# Reviewing a minibinder against the kinase RsbW

A phenylalanine on a helix of serine-protein kinase RsbW, from Enterobacteriaceae, sits surrounded by side chains of the 65-residue starting minibinder. All structures and binding outcomes here are computed, not measured.

Target sequence: MSAVLTLPARLDALGPLADALAQFMAPLPVDDGWRFAFDLAVCEAAANVIRHALEETPARHFTVEFHRDDASAWVKLADDGNAIPDDRLDAARDRAQDDDAALMSEGGRGLMLIYACVDEVDYRAGQINSLTLRKRFTGDVVT

Starting binder: EEDDYVLILEIDGQKFPVRAPGLSLEEKAEHLRKILEEMGIDPEDYRIYAVPEGNGEPKEVEYRR

Computed backbone of the complex, before any changes:
């Protein structure tokens, strides 16, 4: 268990989010490239929630949970807004290296960036939507 | 140097702020370019630039166009 933030559905909430994320990542046994990629993915995921799930409605909120173990860190974003359509998620995952009409729509480039920056993406739609982004501390060590 | 700037990635008119505190603007841009190259995105299709946090004026960082 780690810290939990509740943020309003306003784009300026990305500033406080990035600050909290930097504090969370500071003790992690990772390099700057790792922190950069994780920050990009988490902040873009939050922007997606703000813009699409909650439609920039400041009275609405979403939560961000920070977690780690010895091998990886993960962030869970939760909202009660509009779900990401399954075909858009699949397109972003499957077409990370291609230009695609679905990826050219608003928000599609953001999802593609997320899939490029983390090791695992888990999305669960429901009354509460959750998006979990996980990145391993070392991806190239085999022991 | 202060990390008072946020890097902006612009693709197809969509803007993606990149904060990653603790890196220089050039280090951020380099990491971002590597990610975009691995994604197969043509350098002609995006811009990378910095904007001051708050009310400052935009400041251009080296980019691939």
């Amino acid at each position: 268990m780690s810290a939990v933030l509740t943020l309003p559905a306003r784009l300026d909430a990305l500033g406080p989010l990035a600050d909290a994320l930097a504090q969370f990542m500071a003790p992690l046994p990772v390099d700057d490239g790792w922190r950069f990629a994780f920050d990009l993915a988490v902040c873009e995921a939050a922007a997606n929630v703000i813009r699409h799930a909650l439609e920039e409605t400041p009275a609405r909120h979403f939560t961000v949970e920070f977690h780690r173990d010895d091998a990886s860190a993960w962030v869970k974003l939760a909202d009660d807004g509009n779900a990401i359509p399954d075909d858009r998620l699949d397109a972003a995952r499957d077409r990370a290296q291609d230009d695609d009409a679905a990826l050219m729509s608003e928000g599609g480039r953001g999802l593609m960036l997320i899939y490029a920056c983390v090791d695992e993406v888990d999305y669960r739609a429901g009354q509460i939507n959750s998006l979990t982004l996980r990145k391993r501390f070392t991806g190239d060590v085999v022991t | 140097e202060e990390d008072d700037y946020v890097l902006i990635l612009e693709i197809d008119g969509q803007k993606f702020p990149v904060r990653a505190p603790g890196l220089s603007l050039e280090e951020k841009a380099e990491h971002l370019r590597k990610i975009l190259e691995e994604m197969g995105i043509d350098p002609e299709d995006y811009r990378i630039y910095a904007v001051p946090e708050g009310n400052g004026e935009p400041k251009e960082v080296e980019y691939r166009r």

That phenylalanine is target Phe36, met by the binder's helix and the loop before it. The binder's first two strands lie against target Arg109 and Leu113. Each mutant is built from the working design, the best binder so far, and compared with it.

## Mutant 1: I11W and R19Y

Binder Ile11, on the first strand, rests against target Arg109, and binder Arg19, in a loop, touches target Ala18. Think of this pair as a predicted upgrade to binding; both mutations are carried forward.

Trp11 extends across target Arg109, Met112 and Leu113, while Tyr19 covers target Leu14, Gly15, Ala18 and Cys43. Both rings plausibly bury more nonpolar surface, though their contributions cannot be separated.

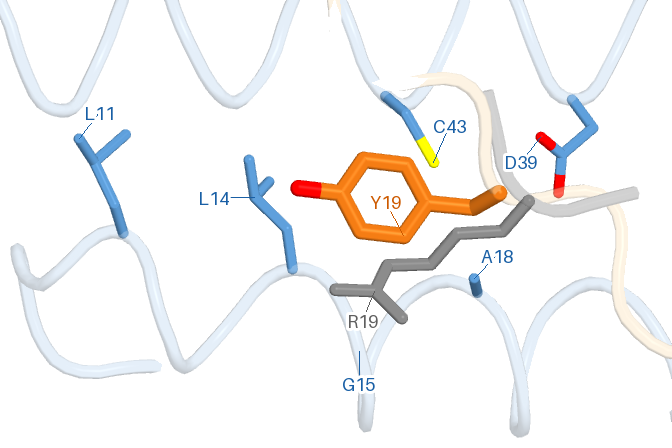
R19Y, with the old side chain in gray, the new one in orange, and target residues including Leu14, Gly15, Ala18 and Cys43 in blue. Dashes in these pictures mark polar contacts in a single prediction; the text follows the consensus of the predictions, so the two can differ.

## Mutant 2: H31M and I35A

On the binder's helix, His31 meets target Asp32, Gly33 and Phe36, and Ile35 meets target Phe36, Ala37 and Cys117. The prediction is a large loss in affinity, so the working design stands.

Met31 gives up target Gly33, Ala35 makes no lasting contact, and binder Leu23 and Ala20 also lose packing. Alanine probably leaves a gap beside target Phe36, but the methionine may share the blame.

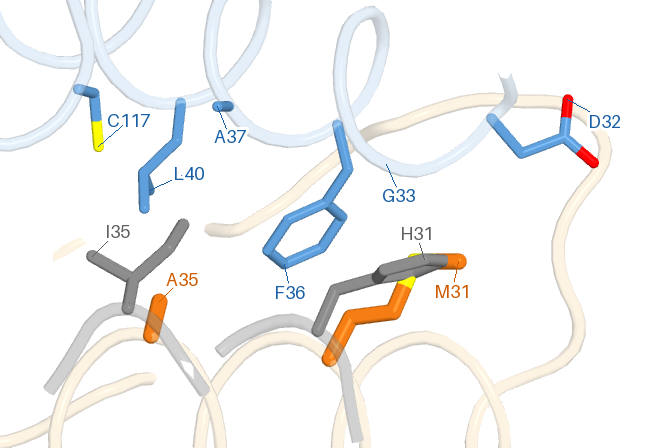
H31M and I35A beside target Asp32, Gly33, Phe36, Ala37 and Cys117.

## Mutant 3: V6Q and Q14E

Binder Val6, on the first strand, has no regular target contact; Gln14, on the second, leans on target Arg109. With these mutations, the binder is expected to bind more tightly, and both join the working design.

Gln6 stays off the interface, while Glu14 hydrogen-bonds to the backbone of target Gly107. A negative charge near target Arg109 may help, although an indirect effect of Gln6 remains possible.

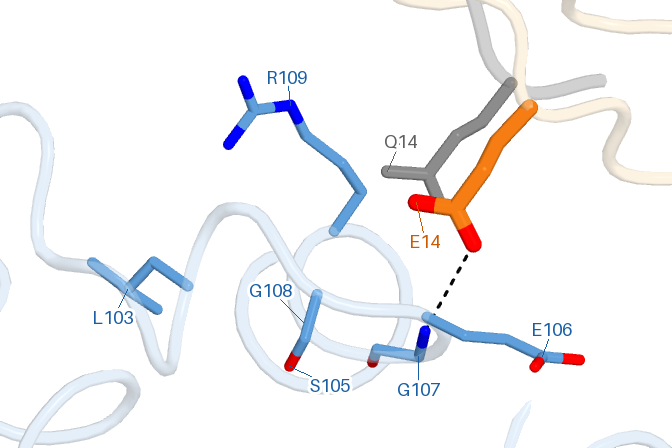
Q14E near target Ser105, Glu106, Gly107, Gly108 and Arg109.

## Mutant 4: W11Y and K28R

Binder Trp11 spans target Arg109, Met112 and Leu113, and Lys28, on the binder's helix, lies against target Phe36. Compared with the working design, modelled binding is worse, and neither mutation is kept.

Arg28 still meets target Phe36, but Tyr11 reaches only target Arg109, and binder Leu9 loses target Leu113. The smaller ring seems to leave hydrophobic surface uncovered.

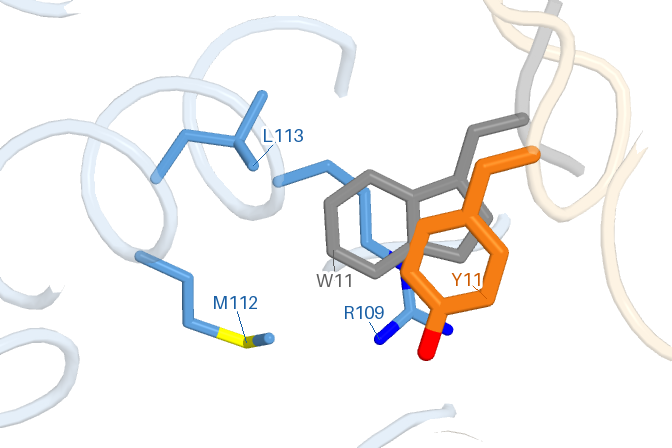
W11Y beside target Arg109, Met112 and Leu113.

## Mutant 5: H31W and L32W

Binder His31 contacts target Asp32, Gly33 and Phe36; its helix neighbour Leu32 touches the same phenylalanine. Under these mutations, interaction with the target is predicted to be strongly disfavoured, and the mutant is dropped.

Trp31 keeps the histidine's partners and Trp32 adds target Leu40 and Leu113. However, binder Leu9 loses target Leu113, and binder Glu27 approaches the like-charged target Asp32. Crowding and repulsion may outweigh the added contacts.

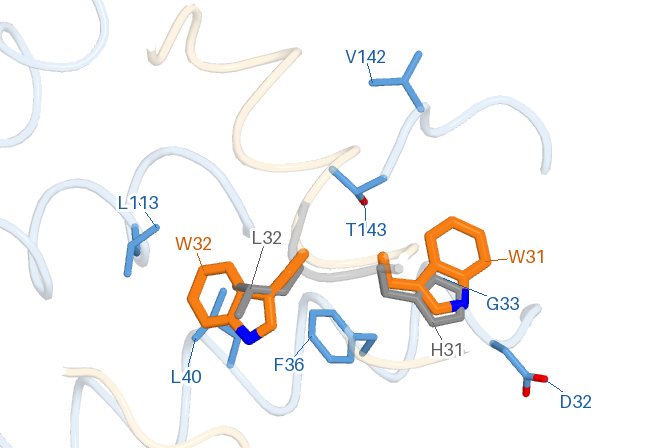
H31W and L32W with target Asp32, Gly33, Phe36, Leu40 and Leu113.

## Mutant 6: L9I, D12E and Y19F

In the binder, strand residue Leu9 touches target Leu113, loop residue Asp12 forms a salt bridge with target Arg109, and Tyr19 covers the patch around target Ala18. Think of these mutations as a predicted downgrade to binding; none is kept.

Glu12 preserves the bridge and Phe19 the patch contacts, but Ile9 disengages. That lost packing is one possible cause, as is the missing tyrosine hydroxyl.

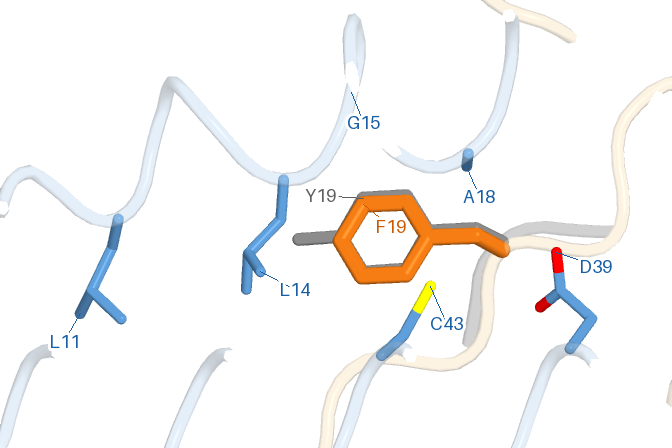
Y19F against target Leu14, Gly15, Ala18 and Cys43.

## Mutant 7: D12S and E14T

Binder Asp12 pairs with target Arg109, and binder Glu14 bonds to the backbone of target Gly107. Computed affinity shows essentially no change, so the working design stays.

Target Arg109 now hydrogen-bonds to binder Thr14 and to the backbone of binder Trp11 and Ser12. Thr14 also touches target Glu106. These interactions may compensate for the lost salt bridge.

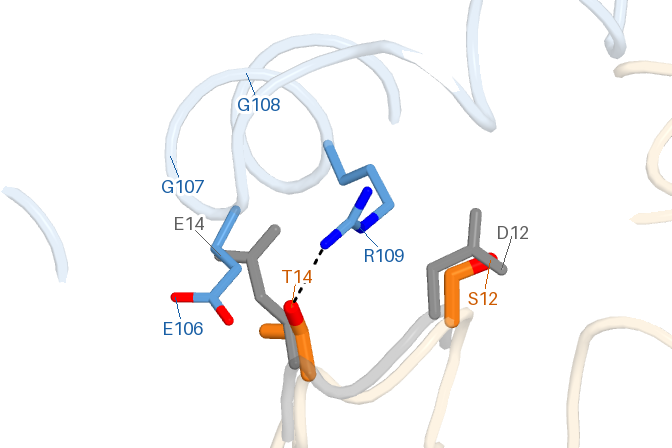
D12S and E14T near target Glu106, Gly107, Gly108 and Arg109.

## Mutant 8: P17W, Y19H and L36V

Pro17, on the binder's second strand, grazes target Arg51, and Leu36, on its helix, grazes target Leu113. Binder Tyr19 covers target Leu14, Gly15, Ala18 and Cys43. With these mutations, the binder is expected to bind more loosely, and they are set aside.

Neither Trp17 nor Val36 holds a target contact, His19 loses target Gly15, and binder Glu27 nears target Asp32. Thinner packing and charge repulsion could both contribute.

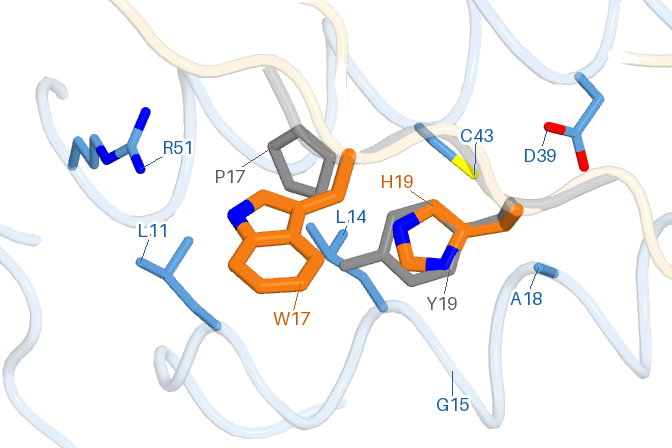
Y19H and P17W with target Leu14, Gly15, Ala18, Cys43 and Arg51.

## Mutant 9: W11A and P21E

Binder Trp11 lies across target Arg109, Met112 and Leu113, while binder Pro21, in the loop, touches target Ala18. Modelled binding is far worse than that of the working design, which is retained.

Ala11 only brushes target Arg109, Glu21 sits near the like-charged target Asp19, and binder Leu9, Asp12 and Tyr19 lose some packing. Lost burial and added repulsion probably compound each other.

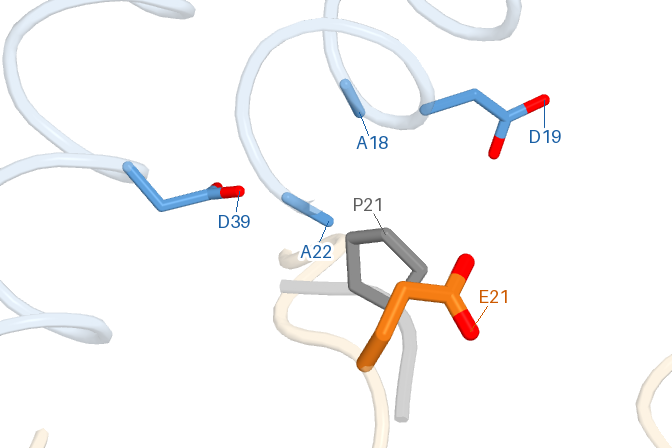
P21E near target Ala18, Asp19 and Ala22.

## Mutant 10: W11A and Y19R

Binder Trp11 covers the patch around target Met112, and binder Tyr19 the one around target Ala18. Under this pair, interaction is predicted to be strongly disfavoured, and both rings stay in the working design.

Ala11 scarcely reaches target Arg109, and Arg19 keeps target Gly15 and Ala18 but loses Leu14 and Cys43. Uncovering both nonpolar patches at once is the likely cost.

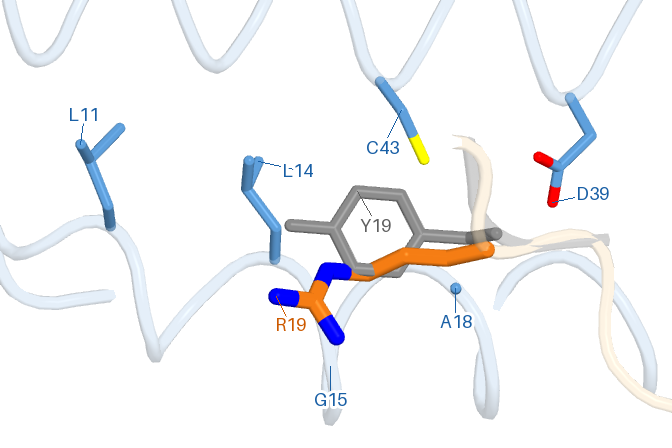
Y19R beside target Leu14, Gly15, Ala18 and Cys43.

## Mutant 11: E2D, V18I and E30R

Binder Glu2, near the N-terminus, and Glu30, on the helix, have no persistent target contacts; binder Val18, in the loop, touches target Phe36. Think of this set as a predicted upgrade to binding, with all three mutations carried forward.

Ile18 still meets target Phe36, and Asp2 and Arg30 remain off the interface. Binder Ala20 regains packing against target Asp39, though binder Leu9 and His31 lose some of theirs. Isoleucine may fill the space better, but the contacts do not settle the cause.

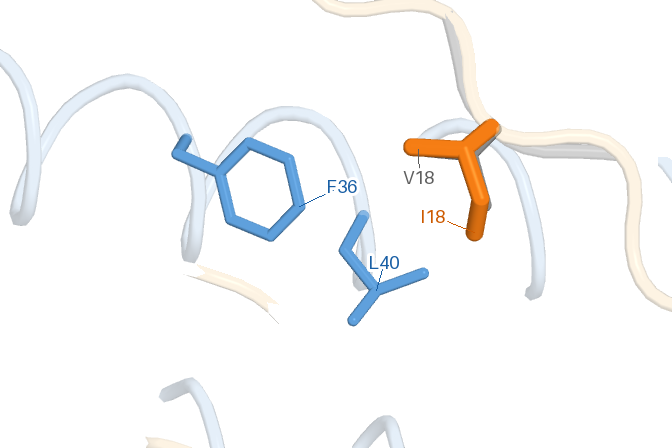
V18I beside target Phe36 and Leu40.

## Mutant 12: F16I and L32F

Binder Phe16, on the second strand, sits among target Glu44, Arg109, Gly110 and Leu113; binder Leu32 touches target Phe36. The prediction is a large loss in affinity, and neither mutation is kept.

Ile16 no longer reaches target Gly110, while Phe32 adds target Leu40 and Leu113. A branched side chain may fit over glycine less well than a flat ring, and Phe32 may crowd the interface, as suspected for Trp32.

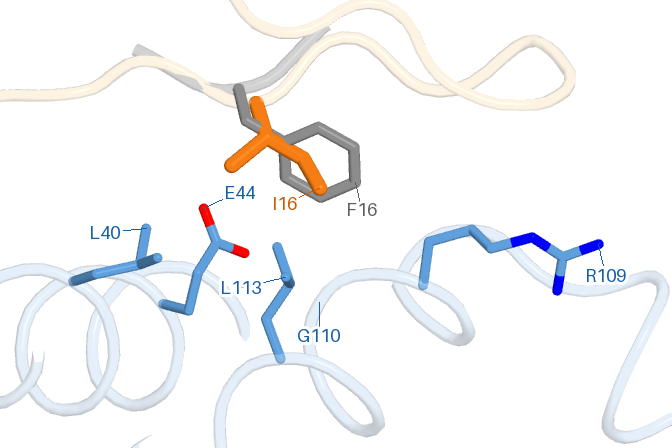
F16I among target Leu40, Glu44, Arg109, Gly110 and Leu113.

## Mutant 13: W11A and I18V

Binder Trp11 contacts target Arg109, Met112 and Leu113, and binder Ile18 contacts target Phe36. With both mutations, the binder is expected to hold the target more loosely, so the working design is unchanged.

Val18 keeps its partner, whereas Ala11 retains only a glancing contact with target Arg109. The missing tryptophan looks like the main cause, although the return to valine may also matter.

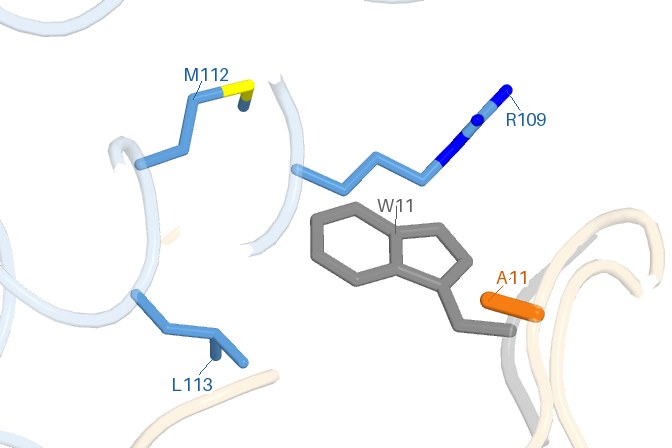
W11A beside target Arg109, Met112 and Leu113.

## Mutant 14: D42K and E44S

Binder Asp42 and Glu44 lie in a loop after the helix, without stable target contacts. Modelled binding is roughly equivalent to that of the working design, which remains in place.

Lys42 and Ser44 do not engage the target either. This loop is probably too remote for its charge to matter much.

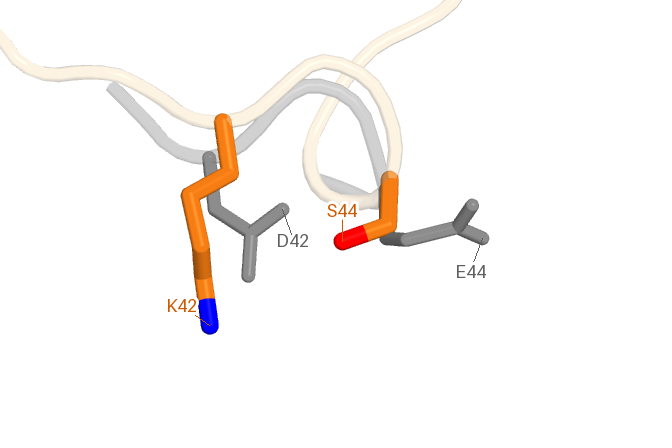
D42K and E44S, with no target residue near enough to be drawn.

## Mutant 15: D12I and Y19H

Binder Asp12 forms its salt bridge with target Arg109, and binder Tyr19 rests on target Leu14, Gly15, Ala18 and Cys43. Under this pair, interaction is predicted to be largely unaffected, and neither is adopted.

Target Arg109 now bonds to the backbone of binder Trp11 and Ile12 and forms a salt bridge with binder Glu14. His19 loses only target Gly15. Histidine may be an adequate ring here, or the new polar contacts may offset its cost.

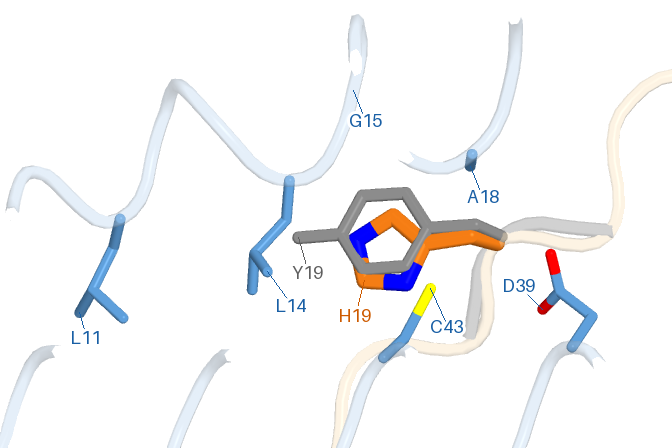
Y19H against target Leu14, Gly15, Ala18 and Cys43.

## Mutant 16: W11F and L36E

Binder Trp11 covers target Arg109, Met112 and Leu113, and binder Leu36 just reaches that same leucine. Think of this pair as a predicted downgrade to binding; it is not carried forward.

Phe11 keeps target Arg109 and Met112 but loses Leu113, which binder Leu9 picks up. Glu36 remains at the edge of that leucine. Both the smaller ring and a charge beside nonpolar surface could be unfavourable.

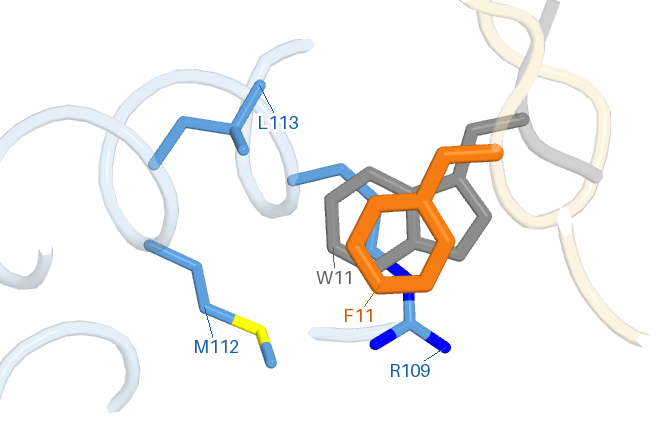
W11F beside target Arg109, Met112 and Leu113.

## Mutant 17: L9M, F16H and A20F

Binder Leu9 skims target Leu113, and binder Phe16 lies over target Gly110 and its neighbours. Binder Ala20 touches target Phe36 and Asp39, with a backbone hydrogen bond to the latter. Computed affinity falls, and the working design stands.

Met9 engages target Leu113, and His16 hydrogen-bonds to target Glu44 but leaves Gly110. Phe20 adds target Arg35 yet loses the backbone bond, while binder Tyr19 and Leu23 shed some packing. Bulk at position 20 may displace the loop.

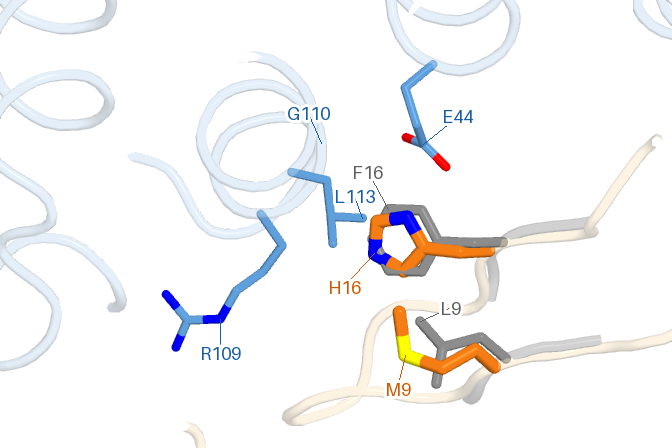
F16H and L9M with target Glu44, Arg109, Gly110 and Leu113.

## Mutant 18: W11V and Y19R

Binder Trp11 meets target Arg109, Met112 and Leu113, and binder Tyr19 meets target Leu14, Gly15, Ala18 and Cys43. Against the working design, modelled binding is far worse, and the mutant is discarded.

Val11 reaches only target Arg109, and Arg19 only target Ala18. New contacts from binder Leu9 and Glu14 apparently cannot replace the coverage the rings provide.

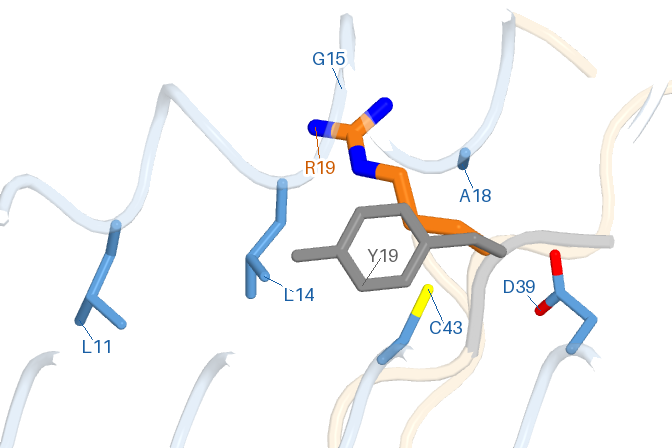
Y19R near target Leu14, Gly15, Ala18 and Cys43.

## What RsbW wants from a binder

The best design is mutant 11, carrying E2D, V6Q, I11W, Q14E, V18I, R19Y and E30R. Its predicted binding is far better than the starting binder's, and its interface is modelled with confidence.

Final binder: EDDDYQLILEWDGEKFPIYAPGLSLEEKARHLRKILEEMGIDPEDYRIYAVPEGNGEPKEVEYRR

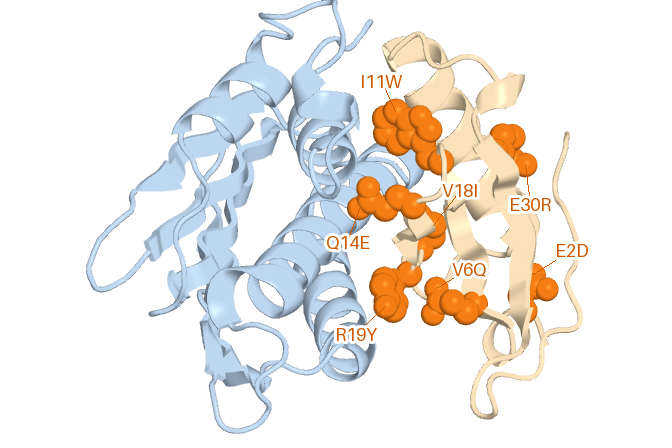
The final complex, with the target in pale blue, the binder in pale orange and side chains that differ from the start as orange spheres.

The predictions favour tryptophan at binder position 11, spanning target Arg109, Met112 and Leu113, and a ring, preferably tyrosine, at position 19, over target Leu14, Gly15, Ala18 and Cys43. They also favour keeping binder Phe16 over target Gly110 and a small Ala20, whose backbone bonds to target Asp39. Around target Phe36, the preferred binder side chains are medium-sized: Ile18, His31, Leu32 and Ile35. Binder positions 12 and 14 appear flexible as long as target Arg109 finds polar partners.

The predictions argue against shrinking binder Trp11 or Ile35, putting aromatic bulk at positions 20 or 32, and bringing acidic side chains near target Asp19 or Asp32. Because every mutant combines mutations, each of these single-position preferences is an inference.